Biochemist: What are we starting from?

Structural biologist: The target is a bacterial phage tail protein: MSMNGSNLLILANVGTPETPAYQVVGCQRGATIDEQTAEIDASCKSSRNKRVLPGRYSSSISLDGLYVPDDAAFQALRDANRNGELVLIAREEFGEVLETANCLVTAMPQAFPDQDVATISVSLTVDDGWTVVGS

The binder is a 90-residue helical miniprotein: SEEMKELFLEFMEAILRFARFLLKQVKKAAKEGDKEKAKSLRNSMVSSYKSMKRKAKKHKKLVTEEVREVVKEMKKVYDEFMEIFEEVMQ

Co-folded model of the target and the binder:
């Protein structure tokens, strides 16, 4: 199997939190996950060397895709956004590790060009980090 | 219309990719005897297979020969998944 550069797949739960059922979210043209740990400066004035301690962890998801109005995964995201509710999200990378997180849908702008096809962008913030499935 | 067919194909291929991941995971669950993991994977597999079939039926104008091959391959993956699932659950 050839190694390719894009192997991130974002899935949304269309089941219940207790009995999840994950589905691919539309046609994913661009998906990114950002993960950051803030720095806390622990440098001493008597030293030229920077010292650091770990701060808060944060993560967010940006997804571009084909708007498919009859897609249950898109409807789950839209419903969560409108109700201000968290949605369970899964990610699959390189055909391996599946991780899940509860996420807040912060934005779902839609674009309706002259054609039959519309696109959607989804922004999500991860609440309380990612969990590796089967760890 | 031609762009739509390519986008639909990419979507169907993404579903198949996820199904292949699920198959890999149920094989692992079977080796470990992890019935709860297998049940969870089945929920996603059944949901994904039904979604692919429903979308292919609803969007017949977008079903090219390439899409038909993806659906055929998906059925093979689904059938193999279910065989392993039944073995785990016996």
């Amino acid at each position: 199997m050839s190694m390719n550069g894009s192997n991130l797949l974002i899935l949304a739960n269309v089941g219940t939190p207790e009995t999840p059922a994950y589905q691919v979210v539309g046609c994913q043209r661009g998906a990114t996950i950002d993960e950051q740990t803030a720095e806390i400066d622990a440098s001493c004035k008597s030293s030229r060397n920077k010292r650091v301690l770990p701060g808060r962890y944060s993560s967010s998801i940006s997804l571009d895709g084909l708007y498919v109005p009859d897609d249950a995964a898109f409807q789950a995201l839209r419903d969560a956004n409108r109700n201000g509710e968290l949605v369970l999200i899964a990610r699959e990378e390189f055909g391996e590790v599946l991780e899940t997180a509860n996420c807040l849908v912060t934005a779902m702008p839609q674009a309706f060009p002259d054609q039959d096809v519309a696109t959607i962008s989804v922004s999500l913030t991860v609440d309380d980090g990612w969990t590796v499935v089967g760890s | 219309s031609e762009e739509m067919k390519e986008l639909f194909l990419e979507f169907m291929e993404a579903i198949l990719r996820f199904a292949r991941f699920l198959l890999k995971q149920v094989k692992k669950a079977a080796k470990e005897g992890d019935k709860e993991k297998a049940k969870s994977l089945r929920n996603s597999m059944v949901s994904s297979y039904k979604s692919m079939k429903r979308k292919a039926k609803k969007h017949k104008k977008l079903v090219t020969e390439e899409v038909r091959e993806v659906v055929k391959e998906m059925k093979k993956v689904y059938d193999e998944f279910m065989e392993i699932f039944e073995e785990v659950m016996q």

Every structure and binding outcome here is computed, and none is measured. Binder helix 1 lays Phe11, Phe18 and Phe21 across the target's strands, while helix 2 runs past target Ala21 to Gln23 and reaches Asp70 and Asp71. Each step is compared with the best design so far, the parent sequence.

Biochemist: The first step combines F21K, S44Y and K58R. Binder Phe21 rests on target Glu92, Gly95, Glu96 and Leu98, Ser44 hydrogen-bonds to Tyr22's backbone, and Lys58 pairs with Asp70. Is affinity intact?

Structural biologist: No, predicted affinity drops sharply, and no reliable pose emerges. Losing a ring at 21 or crowding position 44 could each be responsible.

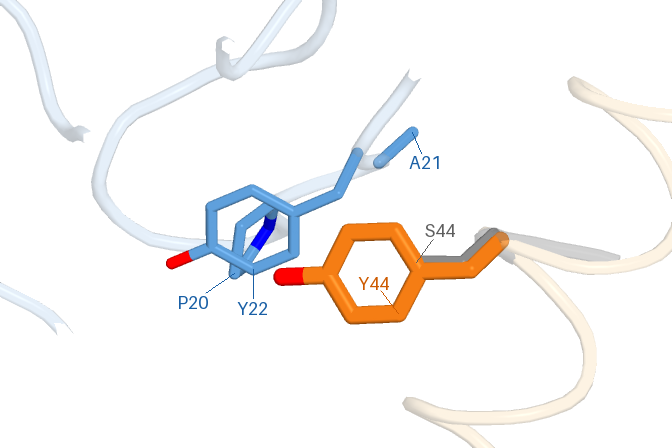
S44Y overlaid on the parent's pose near Pro20, Ala21 and Tyr22, with the old side chain gray, the new one orange and target residues blue. Dashes in these pictures mark polar contacts in a single prediction; the description keeps to bonds found in a majority of the models.

Biochemist: Do F18W and S44T make a weaker binder? Binder Phe18 sits among target Leu9, Leu11, Tyr22 and Val24, and Ser44 also touches Tyr22.

Structural biologist: Yes, much weaker in the prediction, with no dependable placement. Both substitutions add bulk, perhaps more than fits.

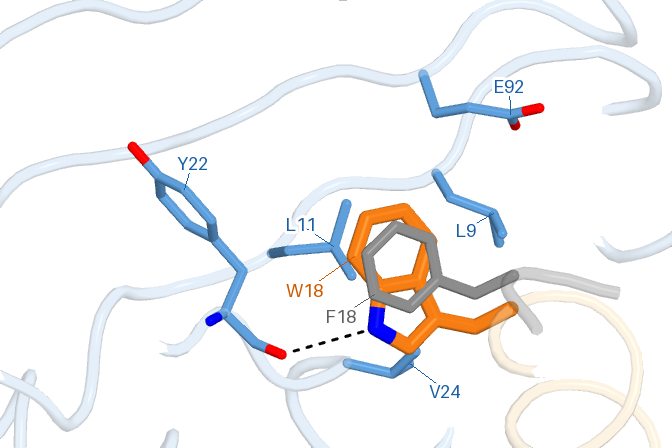
F18W with target Leu9, Leu11, Tyr22 and Val24.

Biochemist: What is expected of S44M alone, at that same Tyr22 contact?

Structural biologist: Likely greatly impaired, and the complex is uncertain. Methionine is longer and has no hydroxyl, so this close approach probably needs a small, polar residue.

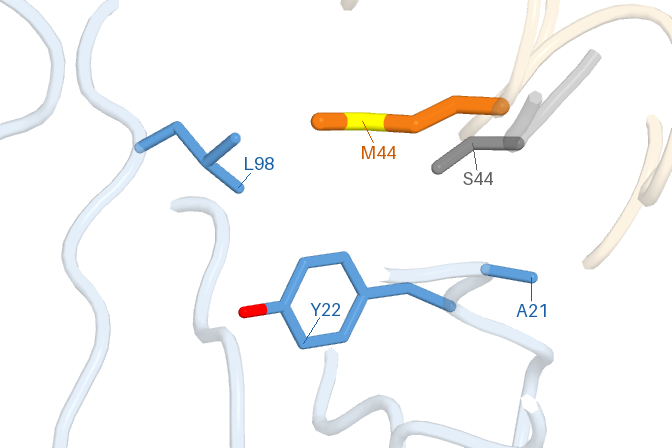
S44M with target Ala21, Tyr22 and Leu98.

Biochemist: Does affinity survive F11Q with F18Y? Binder Phe11 covers target Val24, Gly26 and Cys27, beside Phe18's hydrophobic patch.

Structural biologist: No, computed affinity falls. Gln11 touches only Gly26, while Tyr18 keeps its predecessor's partners, and helix 2 loses some packing. Reduced nonpolar coverage at 11 is a plausible cause, though the substitutions aren't separated.

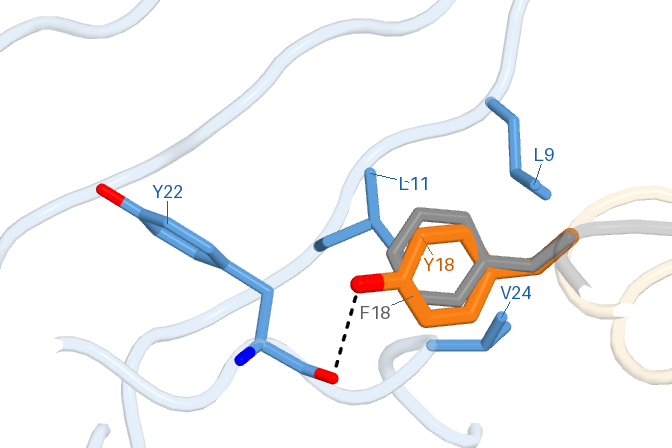
F18Y with target Leu9, Leu11, Tyr22 and Val24.

Biochemist: Binder Met4 leans on target Val117. Would M4Q weaken binding?

Structural biologist: Not weaker, just equivalent, as modelled. Glutamine still reaches Val117, suggesting this edge position tolerates a polar side chain of similar length. The parent stays.

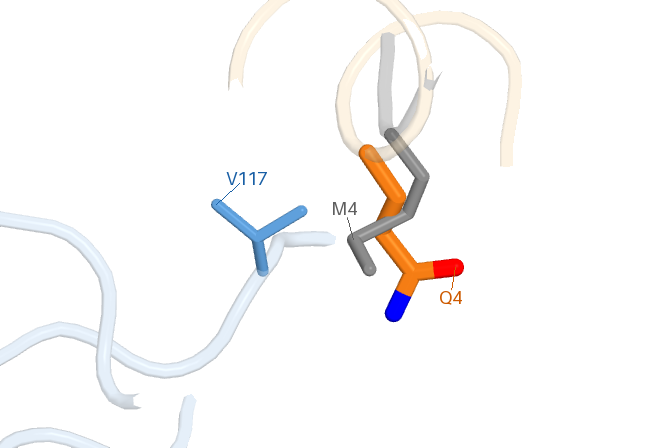
M4Q with target Val117.

Biochemist: Give me the outlook for F21Y, S51R and K55Q. Besides Phe21's patch around target Glu96, binder Ser51 grazes Gln23 and Lys55 forms a salt bridge with Asp71.

Structural biologist: Likely far worse, without a trustworthy pose. Arginine may crowd the interface, and glutamine gives up the charge facing Asp71.

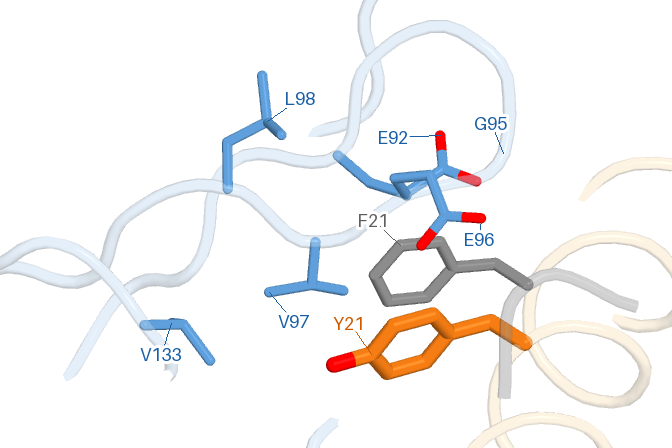
F21Y with target Glu92, Gly95, Glu96 and Leu98.

Biochemist: Does F21Y by itself, on that same patch, leave affinity intact?

Structural biologist: Yes, predicted affinity is about the same, and the parent is retained. Binder Tyr21 lies against target Glu96 and Val97, so either ring seems acceptable. That points to S51R, K55Q or the combination in the previous step.

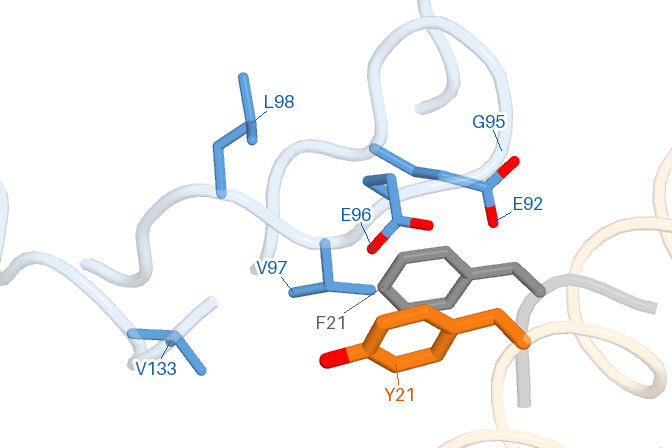
F21Y with target Glu96, Val97 and Leu98.

Biochemist: Is the binder weaker with M4K and N43W? Met4 touches target Val117, and Asn43 touches Ala21.

Structural biologist: Yes, the model makes it far weaker and cannot place it with confidence. Tryptophan may be too large there, but the new charge at 4 could also matter.

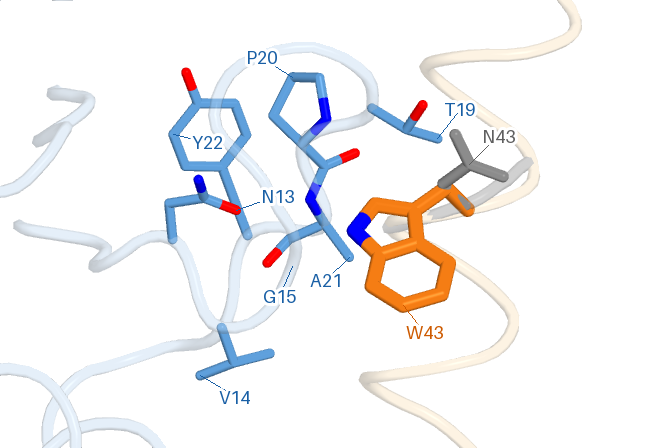
N43W overlaid on the parent's pose near target Thr19, Pro20, Ala21 and Tyr22.

Biochemist: How should R17Q with K58I fare? Binder Arg17 bonds to target Asn7's backbone, touches Leu9 and pairs with Glu92, while Lys58 pairs with Asp70.

Structural biologist: Likely severely impaired, with no settled pose. Neither replacement can form a salt bridge, which may explain it.

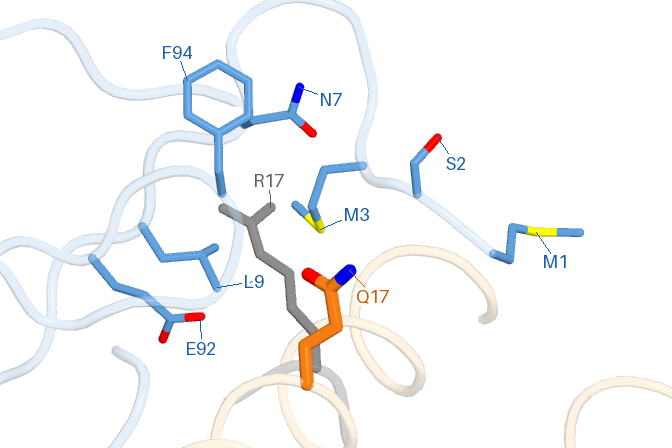
R17Q with target Asn7, Leu9 and Glu92.

Biochemist: F18M and K58E alter the contacts with target Leu11's patch and Asp70. Does affinity hold?

Structural biologist: No, it is predicted to plunge, and the docking is unreliable. Methionine lacks the flat ring, and glutamate would probably repel Asp70.

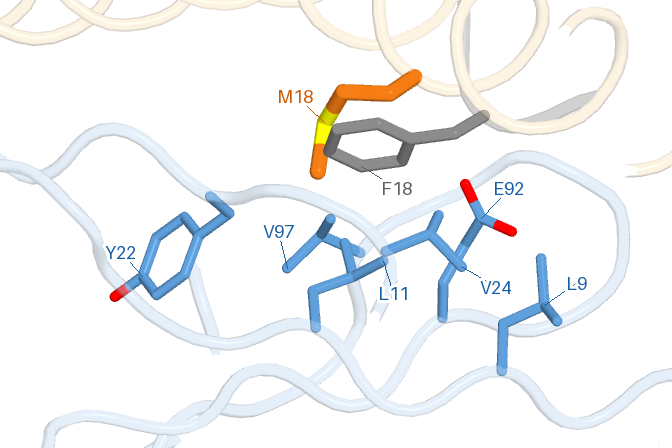
F18M with target Leu9, Leu11, Tyr22 and Val24.

Biochemist: Binder Leu7 sits against target Arg29 and Leu66. Does L7M weaken things?

Structural biologist: Not weaker; predicted stronger, in fact, so it becomes the parent sequence. Met7 keeps Leu66, while farther along, binder Phe21 gains target Val97 and Gln25 bonds to Ser135's backbone. An unbranched, flexible side chain may let the helix settle better.

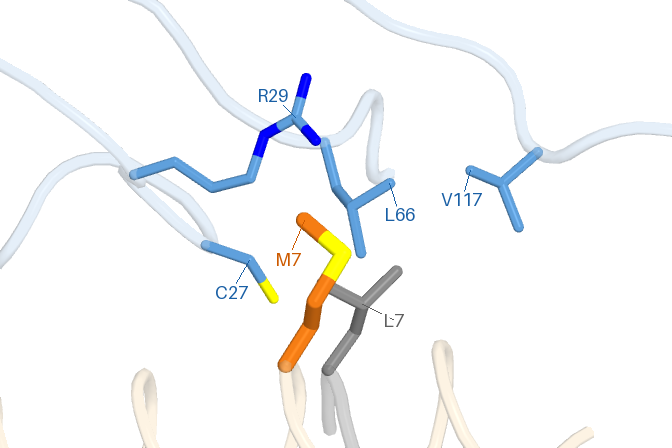
L7M with target Cys27, Arg29, Leu66 and Val117.

Biochemist: What about K61H with E83K? They lie in a binder loop and helix 3, and neither steadily touches the target.

Structural biologist: Binding is likely improved, and both are carried forward. They remain off the interface. Binder Asn43 gains a hydrogen bond to target Pro20's backbone, but the contacts don't show why these distant changes help.

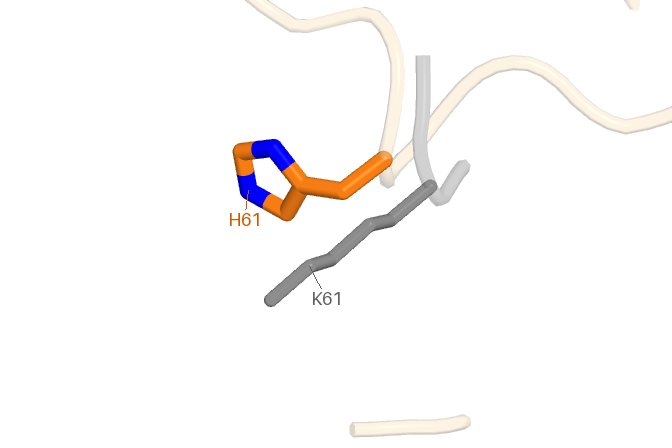
K61H, with no target residue close enough to draw.

Biochemist: Is affinity preserved with M7L, R17S and F18E? In this parent, Met7 touches target Cys27, Leu66 and Val68, Arg17 holds Ser6, Asn7 and Glu92, and Phe18 meets Leu11 and Tyr22.

Structural biologist: No, expected affinity falls steeply, leaving no credible pose. Besides undoing L7M, this removes a salt bridge and puts a charge on a hydrophobic patch, probably a costly mix.

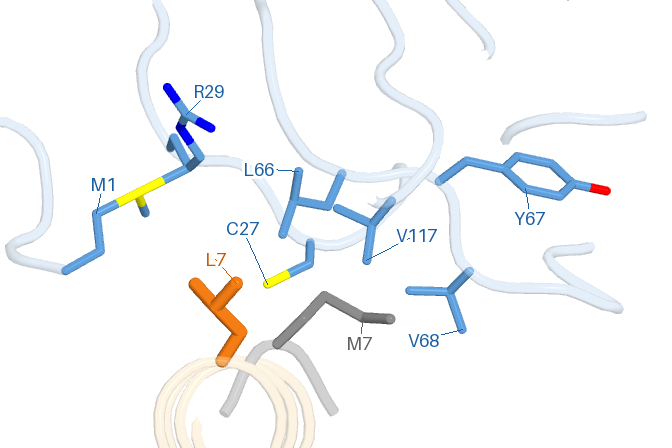
M7L with target Cys27, Leu66 and Val68.

Biochemist: Binder Ala56, in helix 2, has no stable target contact. Does A56Y weaken binding?

Structural biologist: Yes, it is predicted weaker. Tyr56 makes no steady contact either, yet binder Ala14 loses target Val24 and Asn43 loses Pro20. Any effect is presumably indirect.

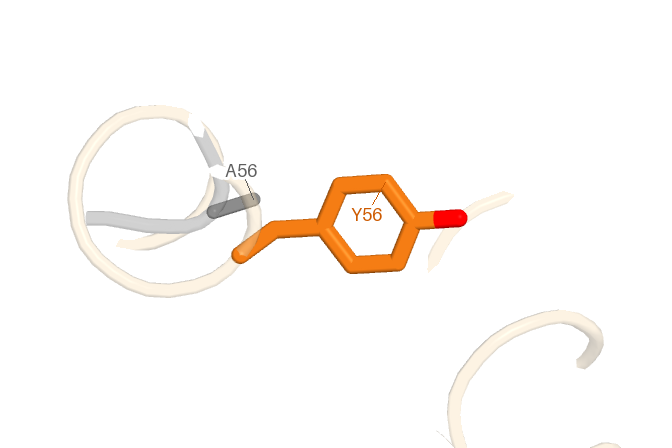
A56Y, with no target residue within drawing range.

Biochemist: What is the forecast for R17F alone, replacing the arginine that holds target Ser6, Asn7 and Glu92?

Structural biologist: Likely heavily impaired. Phe17 packs against Glu92 and Gly95, but the backbone hydrogen bonds and salt bridge vanish. Packing apparently cannot replace that polar network.

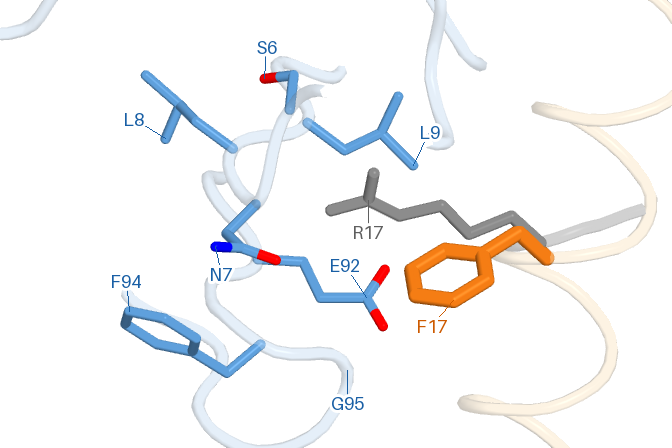
R17F with target Ser6, Asn7, Glu92 and Gly95.

Biochemist: Do K31E and A56Y, both at binder positions without steady target contact, maintain affinity?

Structural biologist: No, modelled affinity drops. Neither new residue engages the target. Binder Glu3 gains a salt bridge to target Arg29, but the Val24 and Pro20 contacts lost with A56Y alone disappear again.

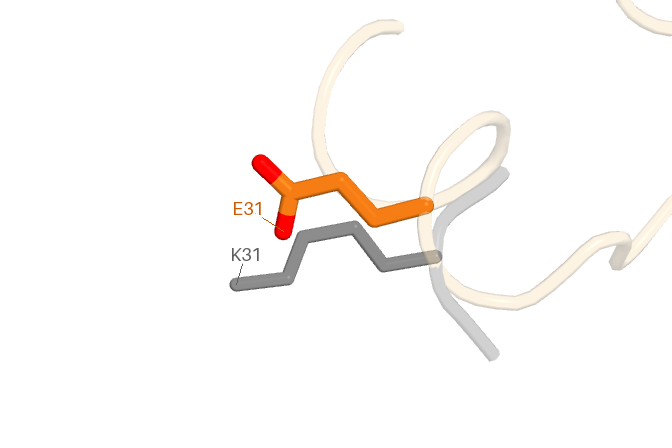
K31E, with no target residue near enough to show.

Biochemist: Would M7I with S44V be weaker? Met7 meets target Cys27, Leu66 and Val68, and Ser44 bonds to Tyr22.

Structural biologist: Yes, far weaker by prediction. Ile7 trades Val68 for Val117. Val44 touches Tyr22 without the hydrogen bond, and binder Asn43 and Ser47 lose contacts too. That fits a need for serine at 44, although isoleucine may contribute.

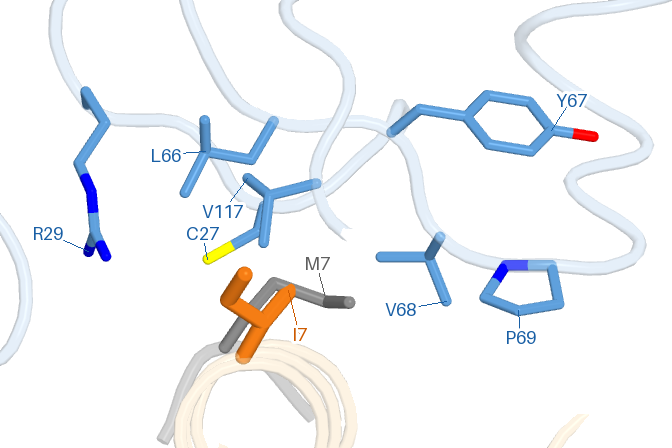
M7I with target Cys27, Leu66, Val68 and Val117.

Biochemist: What is expected from S40K, A56Y and K76E? Binder Ser40 just brushes target Pro20, and the other two make no lasting contact.

Structural biologist: Likely improved, and all three join the parent sequence. None steadily touches the target, and binder Lys24's salt bridge to Glu96 and Asn43's bond to Pro20 are lost, so contacts don't explain the gain. A56Y was unfavorable earlier, so its effect may depend on context.

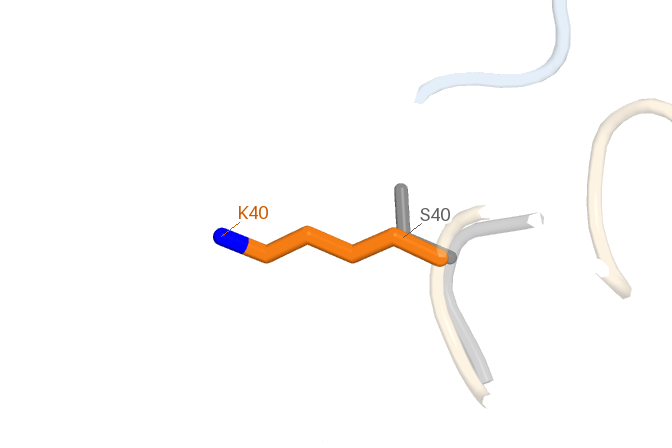
S40K, with no target residue close enough to draw.

Biochemist: Binder Asn43 rests on target Ala21. Does N43T leave affinity intact?

Structural biologist: No, predicted affinity drops greatly. Thr43 bonds to Pro20's backbone, but binder Phe21 loses target Gly95, Lys55 loses Val68, and His59 loses its bond to Asp70. The branched residue may shift how the binder sits.

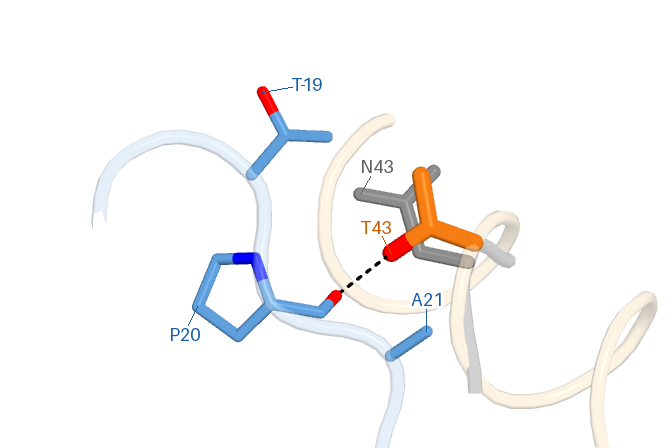
N43T with target Thr19, Pro20 and Ala21.

Biochemist: Which design is best overall?

Structural biologist: The one carrying L7M, S40K, A56Y, K61H, K76E and E83K: SEEMKEMFLEFMEAILRFARFLLKQVKKAAKEGDKEKAKKLRNSMVSSYKSMKRKYKKHKHLVTEEVREVVKEMKEVYDEFMKIFEEVMQ

It is predicted to bind far better than the start, with a confidently modelled interface.

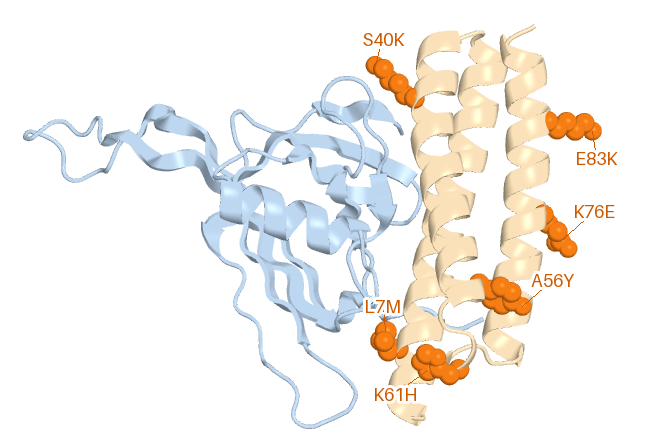
The final complex, with the target pale blue, the binder pale orange and side chains that differ from the start as orange spheres.

Biochemist: So what does this target want?

Structural biologist: The predictions favor a hydrophobic face on binder helix 1: methionine at 7 against target Leu66 and Val68, phenylalanines at 11 and 18 over Val24, Leu11 and Tyr22, and phenylalanine or tyrosine at 21 near Glu96. They favor arginine at 17 for Glu92 and the Ser6 and Asn7 backbone. On helix 2, they favor asparagine at 43, small serine at 44 against Tyr22, and probably lysines at 55 and 58 by the acidic Asp70 loop, though those lysines change only alongside other substitutions.

They argue against removing Arg17, branching at 43 or enlarging 44 and, less certainly, against polar replacements on the hydrophobic face. Position 4 tolerates glutamine, and changes away from the interface can help, for reasons the contacts leave open.